# Substitution by substitution: a minibinder against toxin YafO

The target was toxin YafO from Pasteurellaceae.

Target sequence: MPAKFTFLPILTNIPYIDRLAVGLALHHDTGKYPDFLGHSGGFEQNAKASDSQLHKIHIALYQNDWTLRTWQKRSGYTRTCDNFVIYVRHFFFDDCFQIIDILTPDAHKTLDSRISHYIELAEQFHALNQQEMSVIDFYTSSHQISKTITLTR

Starting binder sequence: MSDLEEELEEIEEEYDEAWFKIRREFRATMKRLKSEIEQNHAETGDDELFTELLAGLIEINDGFSDIYKAGRKGFEEALEEARKQ

In silico complex, binder last:
Amino acid sequence: MPAKFTFLPILTNIPYIDRLAVGLALHHDTGKYPDFLGHSGGFEQNAKASDSQLHKIHIALYQNDWTLRTWQKRSGYTRTCDNFVIYVRHFFFDDCFQIIDILTPDAHKTLDSRISHYIELAEQFHALNQQEMSVIDFYTSSHQISKTITLTR
Amino acid sequence: MSDLEEELEEIEEEYDEAWFKIRREFRATMKRLKSEIEQNHAETGDDELFTELLAGLIEINDGFSDIYKAGRKGFEEALEEARKQ
């Protein structure tokens, strides 16, 4: 099933949030990487975070990110930087995802202090019932924004 | 740090750990049942049975979510009341 992405209301004012949501949907639907996304992973070293279906993926946000040795000319699978998108996959409605945070700057240094908070937010998403889920506006890869997104390997 | 505050922290940790164990098992079971329902639908094409079984599973999931939300709210209110004492 096509991936559907929403985001926490507090993120609404981020100018690129819609494009990020569509980019993540494209990534999940195709396995390819929007050029602004990089290496992804879970929280395998934290049992509660992993159980909550938390995910993280690198994102290029600043002009200098694009020129990093760890980013430039790399495939999406290998691109890294010091910014993360934090998001959750619903455990039951498993085509539904929610962006929880854009962790920047110094994402690696700050992640561990944020994990408990991210788990709480993820659990709120999991606790949404069918009706609550049904009224959420989701972005998919079919959104016209997808035409502006360059996919890479 | 007071002895009460330390005790309340320990109780909250125990509550969170108990719920982690319960929800982990619940979710594993729900995922497996959903997968079985989807596989049966793919094999049989029986849309009526699929809709009926999925609706039942959704009701179970909604019930668990309601119990969790109510329990968490009640627990948090009890902790706040204890801190006022």
């Amino acid at each position: 099933m096509p991936a559907k992405f929403t985001f926490l209301p507090i993120l609404t004012n981020i100018p690129y949030i819609d494009r990020l949501a569509v980019g993540l949907a494209l990534h999940h639907d195709t396995g390819k990487y929007p050029d602004f996304l990089g290496h992804s992973g879970g929280f395998e070293q934290n049992a509660k975070a992993s159980d909550s279906q938390l995910h993280k993926i690198h994102i290029a946000l600043y002009q200098n990110d694009w020129t990093l040795r760890t980013w430039q000319k790399r495939s999406g699978y290998t691109r890294t930087c010091d910014n993360f998108v934090i998001y959750v996959r619903h455990f039951f409605f498993d085509d539904c995802f929610q962006i929880i945070d854009i962790l920047t700057p110094d994402a690696h240094k700050t992640l561990d202090s944020r994990i408990s908070h991210y788990i709480e937010l993820a659990e709120q998403f999991h606790a949404l019932n069918q009706q609550e889920m049904s009224v959420i506006d989701f972005y998919t890869s079919s959104h016209q924004i997808s035409k502006t997104i360059t996919l890479t390997r | 740090m007071s002895d009460l505050e330390e005790e309340l922290e320990e109780i909250e940790e125990e509550y969170d750990e108990a719920w982690f164990k319960i929800r982990r098992e619940f979710r594993a079971t729900m995922k497996r049942l959903k997968s079985e329902i989807e596989q049966n639908h793919a094999e049989t094409g029986d849309d009526e049975l699929f809709t009926e079984l999925l609706a039942g599973l959704i009701e179970i999931n909604d019930g668990f979510s309601d119990i969790y939300k109510a329990g968490r709210k009640g627990f948090e209110e009890a902790l706040e009341e204890a801190r006022k004492q």

All structures and changes in binding described here were computed, and none was checked by experiment.

## R23Q/R27L/N61D/D66E

Mutant R23Q/R27L/N61D/D66E had far lower predicted affinity than the template, meaning the best design so far, here the starting binder. On binder helix 1, R23 and R27 had both formed salt bridges with target E123, and R27 had also rested against target F91 and H126. Binder N61 and D66, on helix 2, had only grazed the target.

The mutant could not be placed reliably. Removing both positive charges beside an acidic residue was a plausible cause, although no substitution was tested alone.

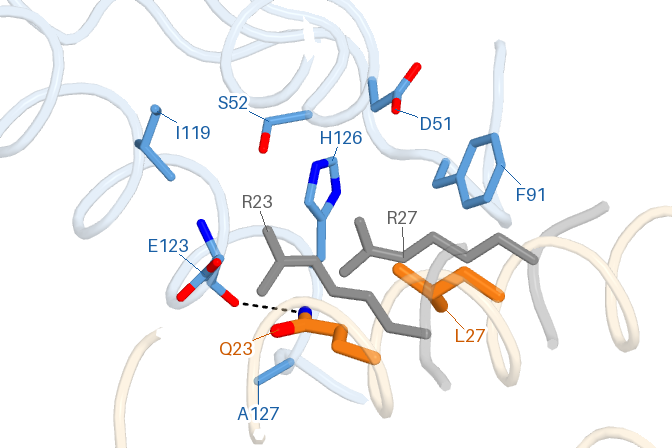
Binder substitutions R27L and R23Q are shown with old side chains in gray and new ones in orange, near target residues including F91, E123 and H126 in blue. Throughout, dashed lines are the polar contacts of just the one model drawn; the text follows the consensus of the predictions, so the two can differ.

## F20Y/R24H/R27Q/K34E

The binder bearing F20Y/R24H/R27Q/K34E was predicted to underperform the template badly. Binder F20 had lain against target K48 and D51, and binder R24 against the same aspartate. Binder K34 had paired with target D94 and hydrogen-bonded to the backbone of target F92. No dependable pose emerged. Glutamate at position 34 could have repelled target D94, while glutamine at 27 could not preserve a salt bridge.

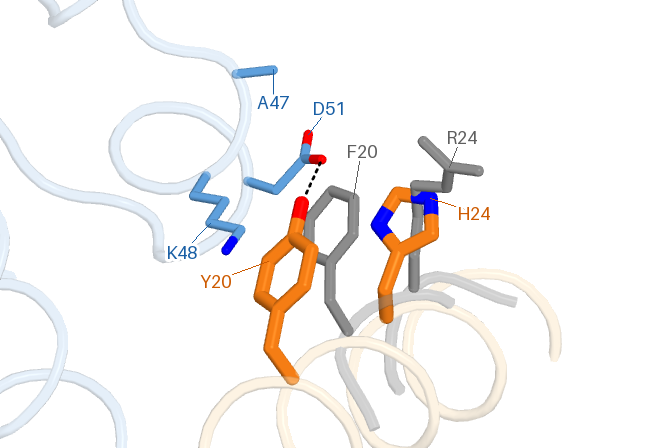
Binder substitutions F20Y and R24H appear beside target A47, K48 and D51.

## A55S

Think of A55S as a neutral substitution for predicted binding. Neither alanine nor serine at this helix 2 position made steady contact with the target, so the added hydroxyl apparently had nothing to engage. The template was kept.

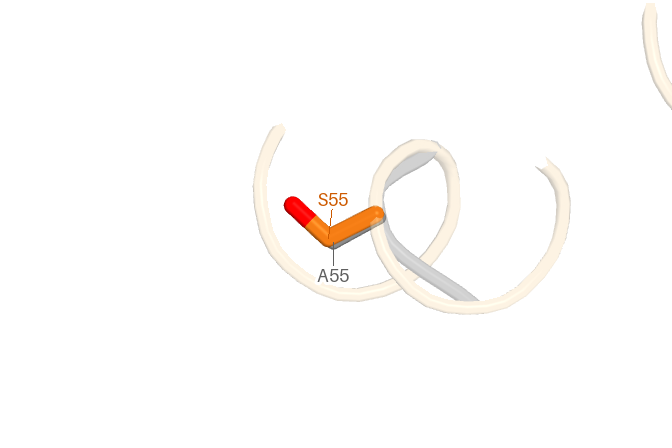
Binder substitution A55S is shown with no target residue near enough to draw.

## F26M

Note that F26M was expected to weaken the complex. Binder F26 had brushed target F91, whereas methionine made no lasting contact. The rigid ring may have supported this edge of the interface better than a flexible chain could.

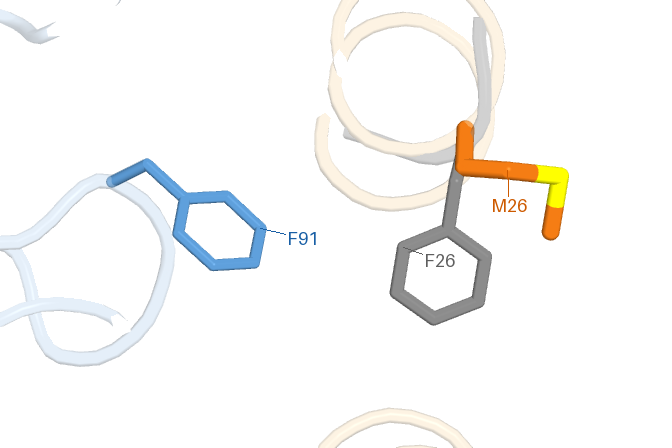
Binder substitution F26M appears beside target F91.

## F26Y/R27E/L54W/L57Q

When the binder carried F26Y/R27E/L54W/L57Q, its predicted affinity fell. Binder Y26 and E27 both lay against target F91, but position 27 lost its salt bridge to target E123. Binder L57 and, marginally, L54 had touched target F92, and neither replacement held a contact.

The pose also shifted. Among other changes, binder R24 gained a salt bridge to target D51, while binder E17 lost its bridge to target K48. Charge reversal and poorer hydrophobic cover of target F92 probably outweighed the gains.

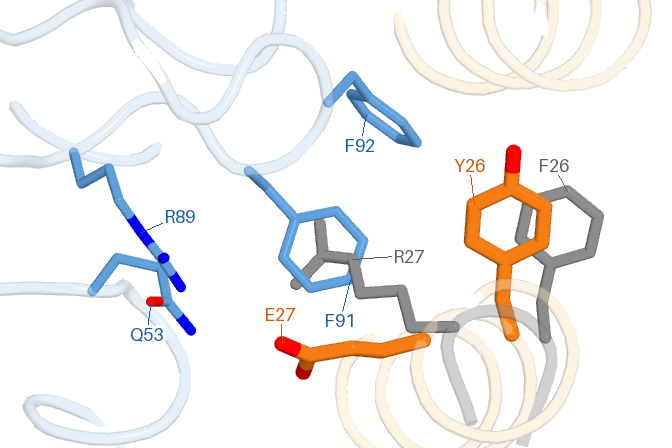
Binder substitutions R27E and F26Y are shown near target Q53, R89, F91 and F92, with the old binder overlaid on the new pose.

## R24K/R27W/K31T/D62T

Mutant R24K/R27W/K31T/D62T showed much lower computed affinity than the template. Binder K31 had leaned on target F91, and binder D62 had met target N129 and hydrogen-bonded to the backbone of target Q130. The new contacts were too uncertain to read. Threonines may have been unable to replace those residues, and a bulky, neutral tryptophan at 27 offered no charge to target E123.

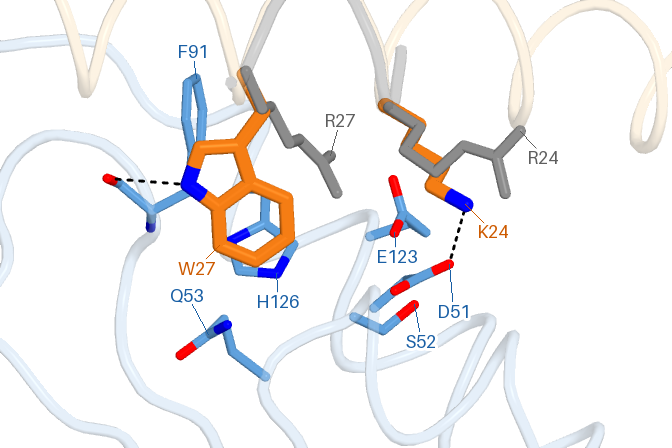
Binder substitutions R27W and R24K appear near target D51, F91, E123 and H126.

## F20K/R23F/K34L/L57A

The binder bearing F20K/R23F/K34L/L57A fell far short of the template in predicted binding and had no convincing pose. The substitutions removed charged partners of target E123 and D94, shortened a side chain covering target F92, and put a lysine near target K48. Any of these could have contributed.

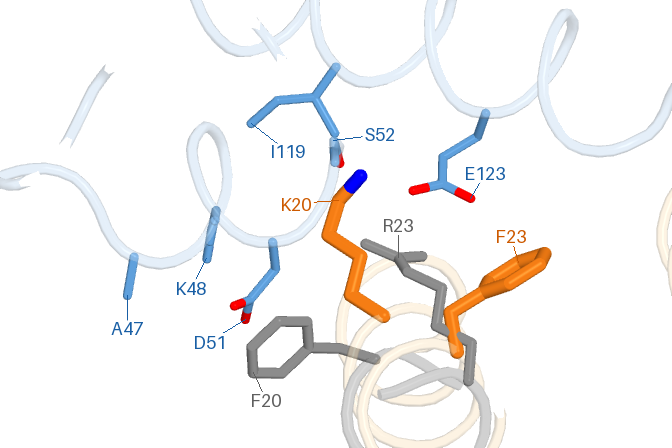
Binder substitutions R23F and F20K are shown near target K48, D51, I119 and E123.

## F20M/R27T/K31L/D62N

Think of F20M/R27T/K31L/D62N as a large downgrade to modelled binding. With no trustworthy pose, only the old contacts offered clues. Threonine at 27 lacked both the charge that suited target E123 and the long chain that had reached target F91 and H126. Methionine at 20 gave up the flat ring beside target K48 and D51.

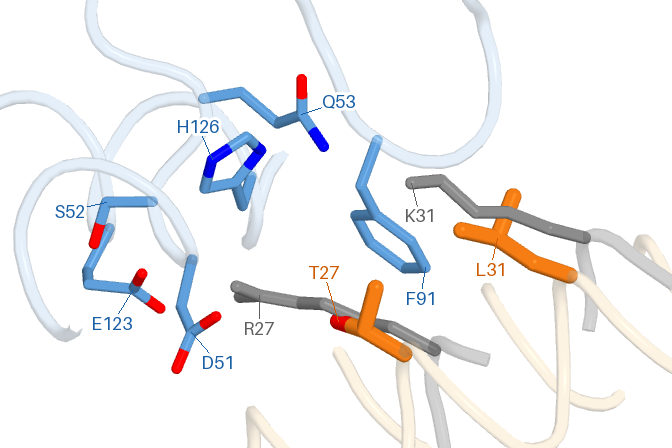
Binder substitutions R27T and K31L appear near target Q53, F91, E123 and H126.

## F20Y/R24E/I58N/N61D

Note that F20Y/R24E/I58N/N61D was expected to weaken the complex severely. Binder I58 had nestled against target F92 and Q130. The mutant could not be positioned with confidence even though binder R27 remained. Likely liabilities were a new negative charge facing target D51 and more polar surroundings for the ring of target F92.

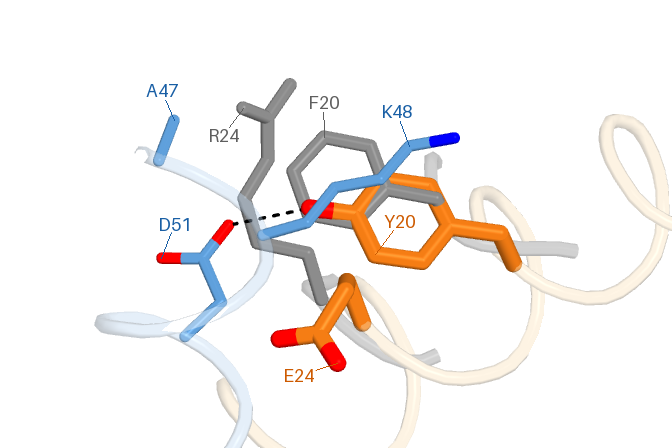
Binder substitutions F20Y and R24E are shown beside target A47, K48 and D51.

## A55S/E59A/S65Q/E81K

When the binder carried A55S/E59A/S65Q/E81K, its predicted affinity rose, and this mutant became the template. Of these helix 2 positions, only 65 steadily touched the target, meeting target A127 as either serine or glutamine.

The longer glutamine may have fitted more snugly, or losing two glutamates may have eased repulsion from the target's acidic residues. The contacts did not settle the question, though A55S alone had been neutral.

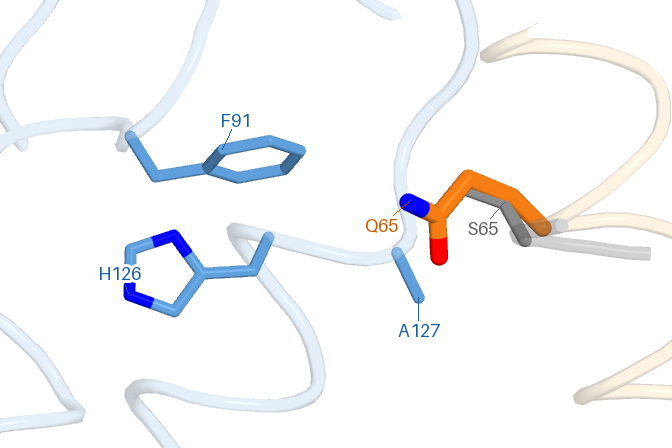
Binder substitution S65Q appears beside target F91, H126 and A127.

## R23L/E25K/R27K/Q65M

Mutant R23L/E25K/R27K/Q65M had predicted affinity similar to the template's and was not carried forward. Leucine at 23 lost the salt bridge to target E123, but lysine at 27 kept its own, along with the contacts to target F91 and H126. Binder M65 reached target F91 as well as A127, binder Y68 also met that alanine, and position 25 stayed off the interface. A long, positive side chain at 27 seemed adequate here, perhaps helped by the added packing.

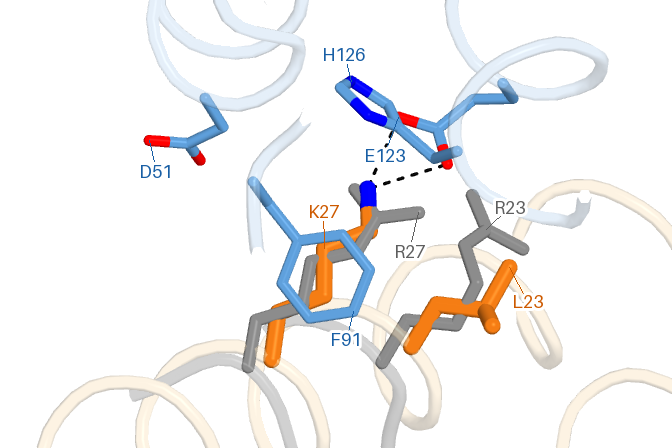
Binder substitutions R27K and R23L are shown near target D51, F91, E123 and H126.

## F20T/R24Q/R27L/I58L

The binder bearing F20T/R24Q/R27L/I58L was computed to perform far below the template, and its placement was unresolved. I58L conserved hydrophobic character near target F92. The other substitutions removed an aromatic ring and positive charges facing target D51 and E123, which made them the likelier causes.

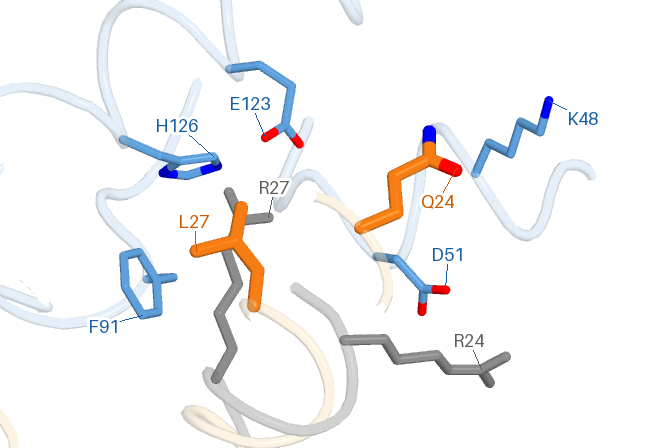
Binder substitutions R27L and R24Q appear near target D51, F91, E123 and H126.

## R23K

Think of R23K as an upgrade to predicted binding, and one that entered the template. Both arginine and lysine formed a salt bridge with target E123. The gain belonged to this lone substitution, but the contacts did not explain it. Lysine's smaller charged group may have fitted more easily beside binder R27, which shared the same glutamate.

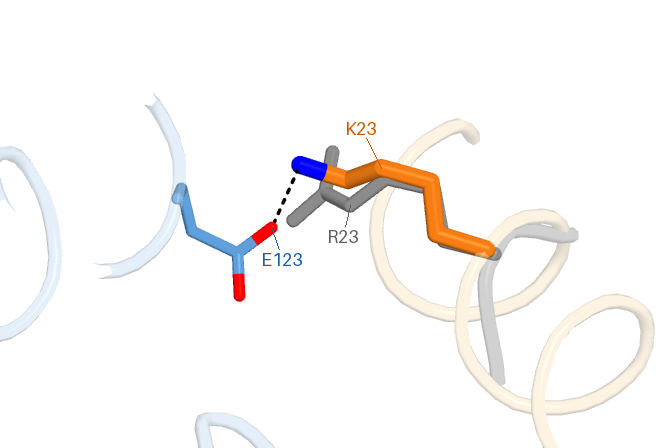
Binder substitution R23K is shown beside target E123.

## F20A/R27A/D66E/K69M

Note that F20A/R27A/D66E/K69M was expected to leave the complex much weaker. In the template, binder D66 hydrogen-bonded to target N129, while binder K69 bonded to the backbone of target A127 and paired with target E132. Methionine could make neither of lysine's polar interactions, and the alanines stripped large contact residues from helix 1. Damage to both helices may explain why no reliable pose was found.

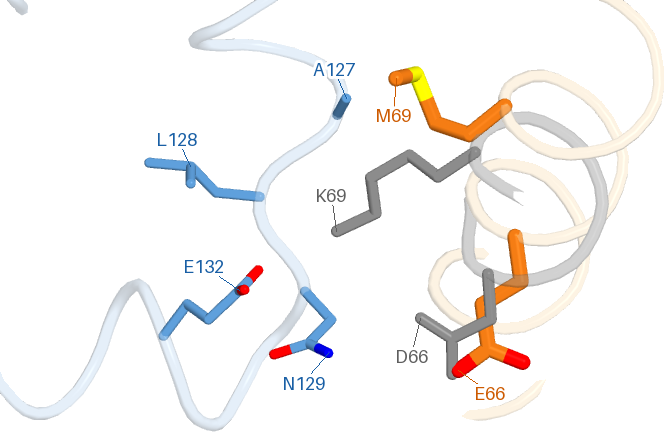
Binder substitutions K69M and D66E appear near target A127, L128, N129 and E132.

## F20H/K23L/R27Q/N61T

With F20H/K23L/R27Q/N61T in the binder, predicted affinity dropped steeply and the pose became uncertain. Binder N61 had only skimmed the target's F91 to F93 loop and L128, whereas binder K23 and R27 had both bridged to target E123. Leucine at 23 had been tolerated alongside lysine at 27, so losing both charges, or the phenylalanine at 20, was the more probable trouble.

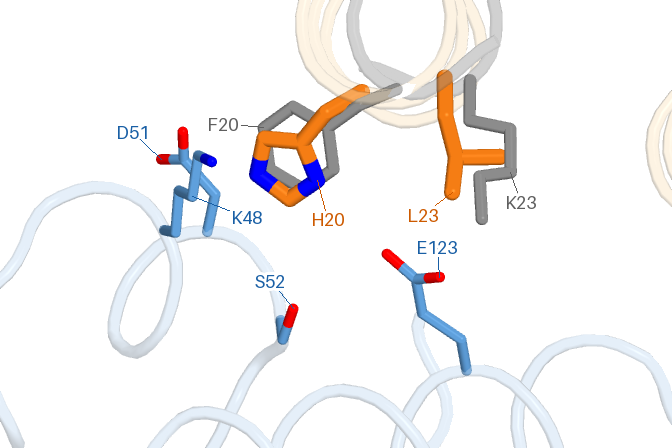
Binder substitutions F20H and K23L are shown near target K48, D51, S52 and E123.

## E6K/E17D/K23N/R24K

Mutant E6K/E17D/K23N/R24K had lower modelled affinity than the template. Binder D17 and K24 preserved the template's salt bridges to target K48 and D51, respectively, and position 6 made no steady contact. The clearest loss was at 23, where the short, neutral asparagine scarcely reached target E123. That may have driven the decline, which came despite a new contact between binder Y68 and target A127.

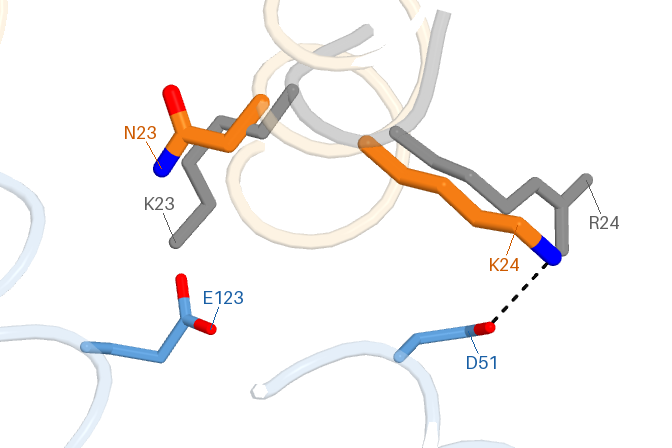
Binder substitutions R24K and K23N appear beside target D51 and E123.

## R24K/L33K/E38F/N40Q

The binder bearing R24K/L33K/E38F/N40Q outperformed the template in predicted binding and replaced it. Lysine at 24 kept arginine's packing and salt bridge with target D51, while positions 33, 38 and 40 had no steady target contact before or after.

Binder Y68 settled against target A127, but it had also done so in mutants that brought no gain. The contacts therefore left the improvement unexplained, although a less negative overall charge may have helped.

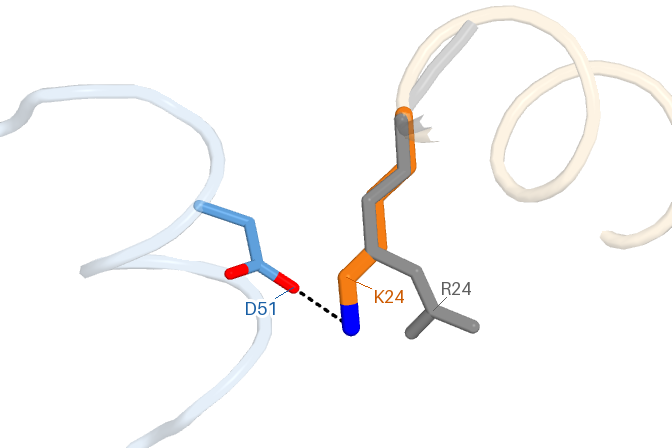
Binder substitution R24K is shown beside target D51.

## F26Y/K31V/D66T/Y68Q

Think of F26Y/K31V/D66T/Y68Q as roughly neutral for predicted binding, so the template was retained. Binder Y26 made fuller contact with target F91 as the shorter V31 largely withdrew from it. Binder T66 lost the hydrogen bond to target N129, and binder Q68 only grazed target A127. Either the tyrosine compensated, or the lost contacts had contributed little.

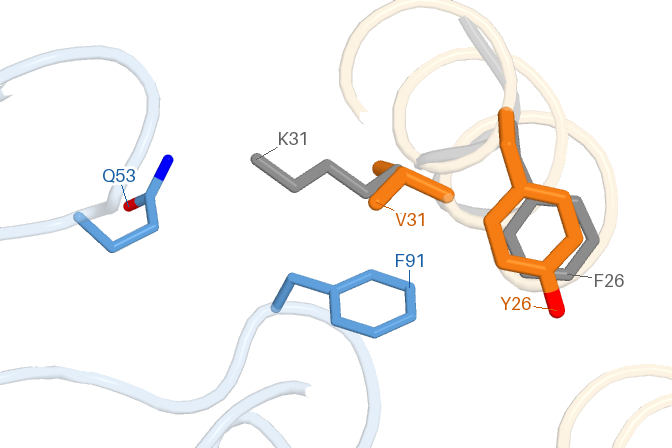
Binder substitutions K31V and F26Y appear near target Q53 and F91.

## The resulting binder

The best design combined A55S/E59A/S65Q/E81K, R23K and R24K/L33K/E38F/N40Q. It was predicted to bind far better than the starting binder, and its interface was modelled with confidence.

Final binder sequence: MSDLEEELEEIEEEYDEAWFKIKKEFRATMKRKKSEIFQQHAETGDDELFTELLSGLIAINDGFQDIYKAGRKGFEEALEKARKQ

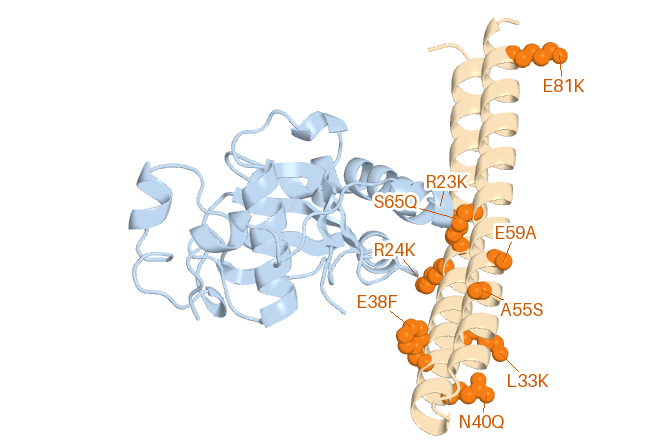
The whole final complex is shown with the target in pale blue, the binder in pale orange, and side chains that differ from the start as orange spheres.

## What YafO wants from a binder

On binder helix 1, the predictions favored long, positive side chains facing acidic residues: K23 and R27 toward target E123, K24 toward target D51, and K34 toward target D94. Lysine over arginine at 23 was the only gain traced to a single substitution. The favored design also kept binder E17 paired with target K48, binder F20 against target K48 and D51, and an aromatic ring at 26 beside target F91.

Around target F92, the best design retained the hydrophobic binder residues M30, L57 and I58, with N61 alongside. Further along helix 2, binder D62, Q65 and K69 supplied packing, backbone hydrogen bonds and a salt bridge to the target stretch from A127 to E132. Binder positions 31, 66 and 68 appeared more tolerant, at least with tyrosine at 26.

The predictions argued against removing the positive charge at binder position 27, placing acids opposite target D51, E123 or D94, and making positions 57 or 58 small or polar. Every mutant that replaced binder F20 also fared far worse. These warnings came from combined substitutions, so they do not establish what each change cost alone. Overall, the predictions favored preserving the charged and hydrophobic center of the interface, with conservative changes within it and bolder ones kept outside it.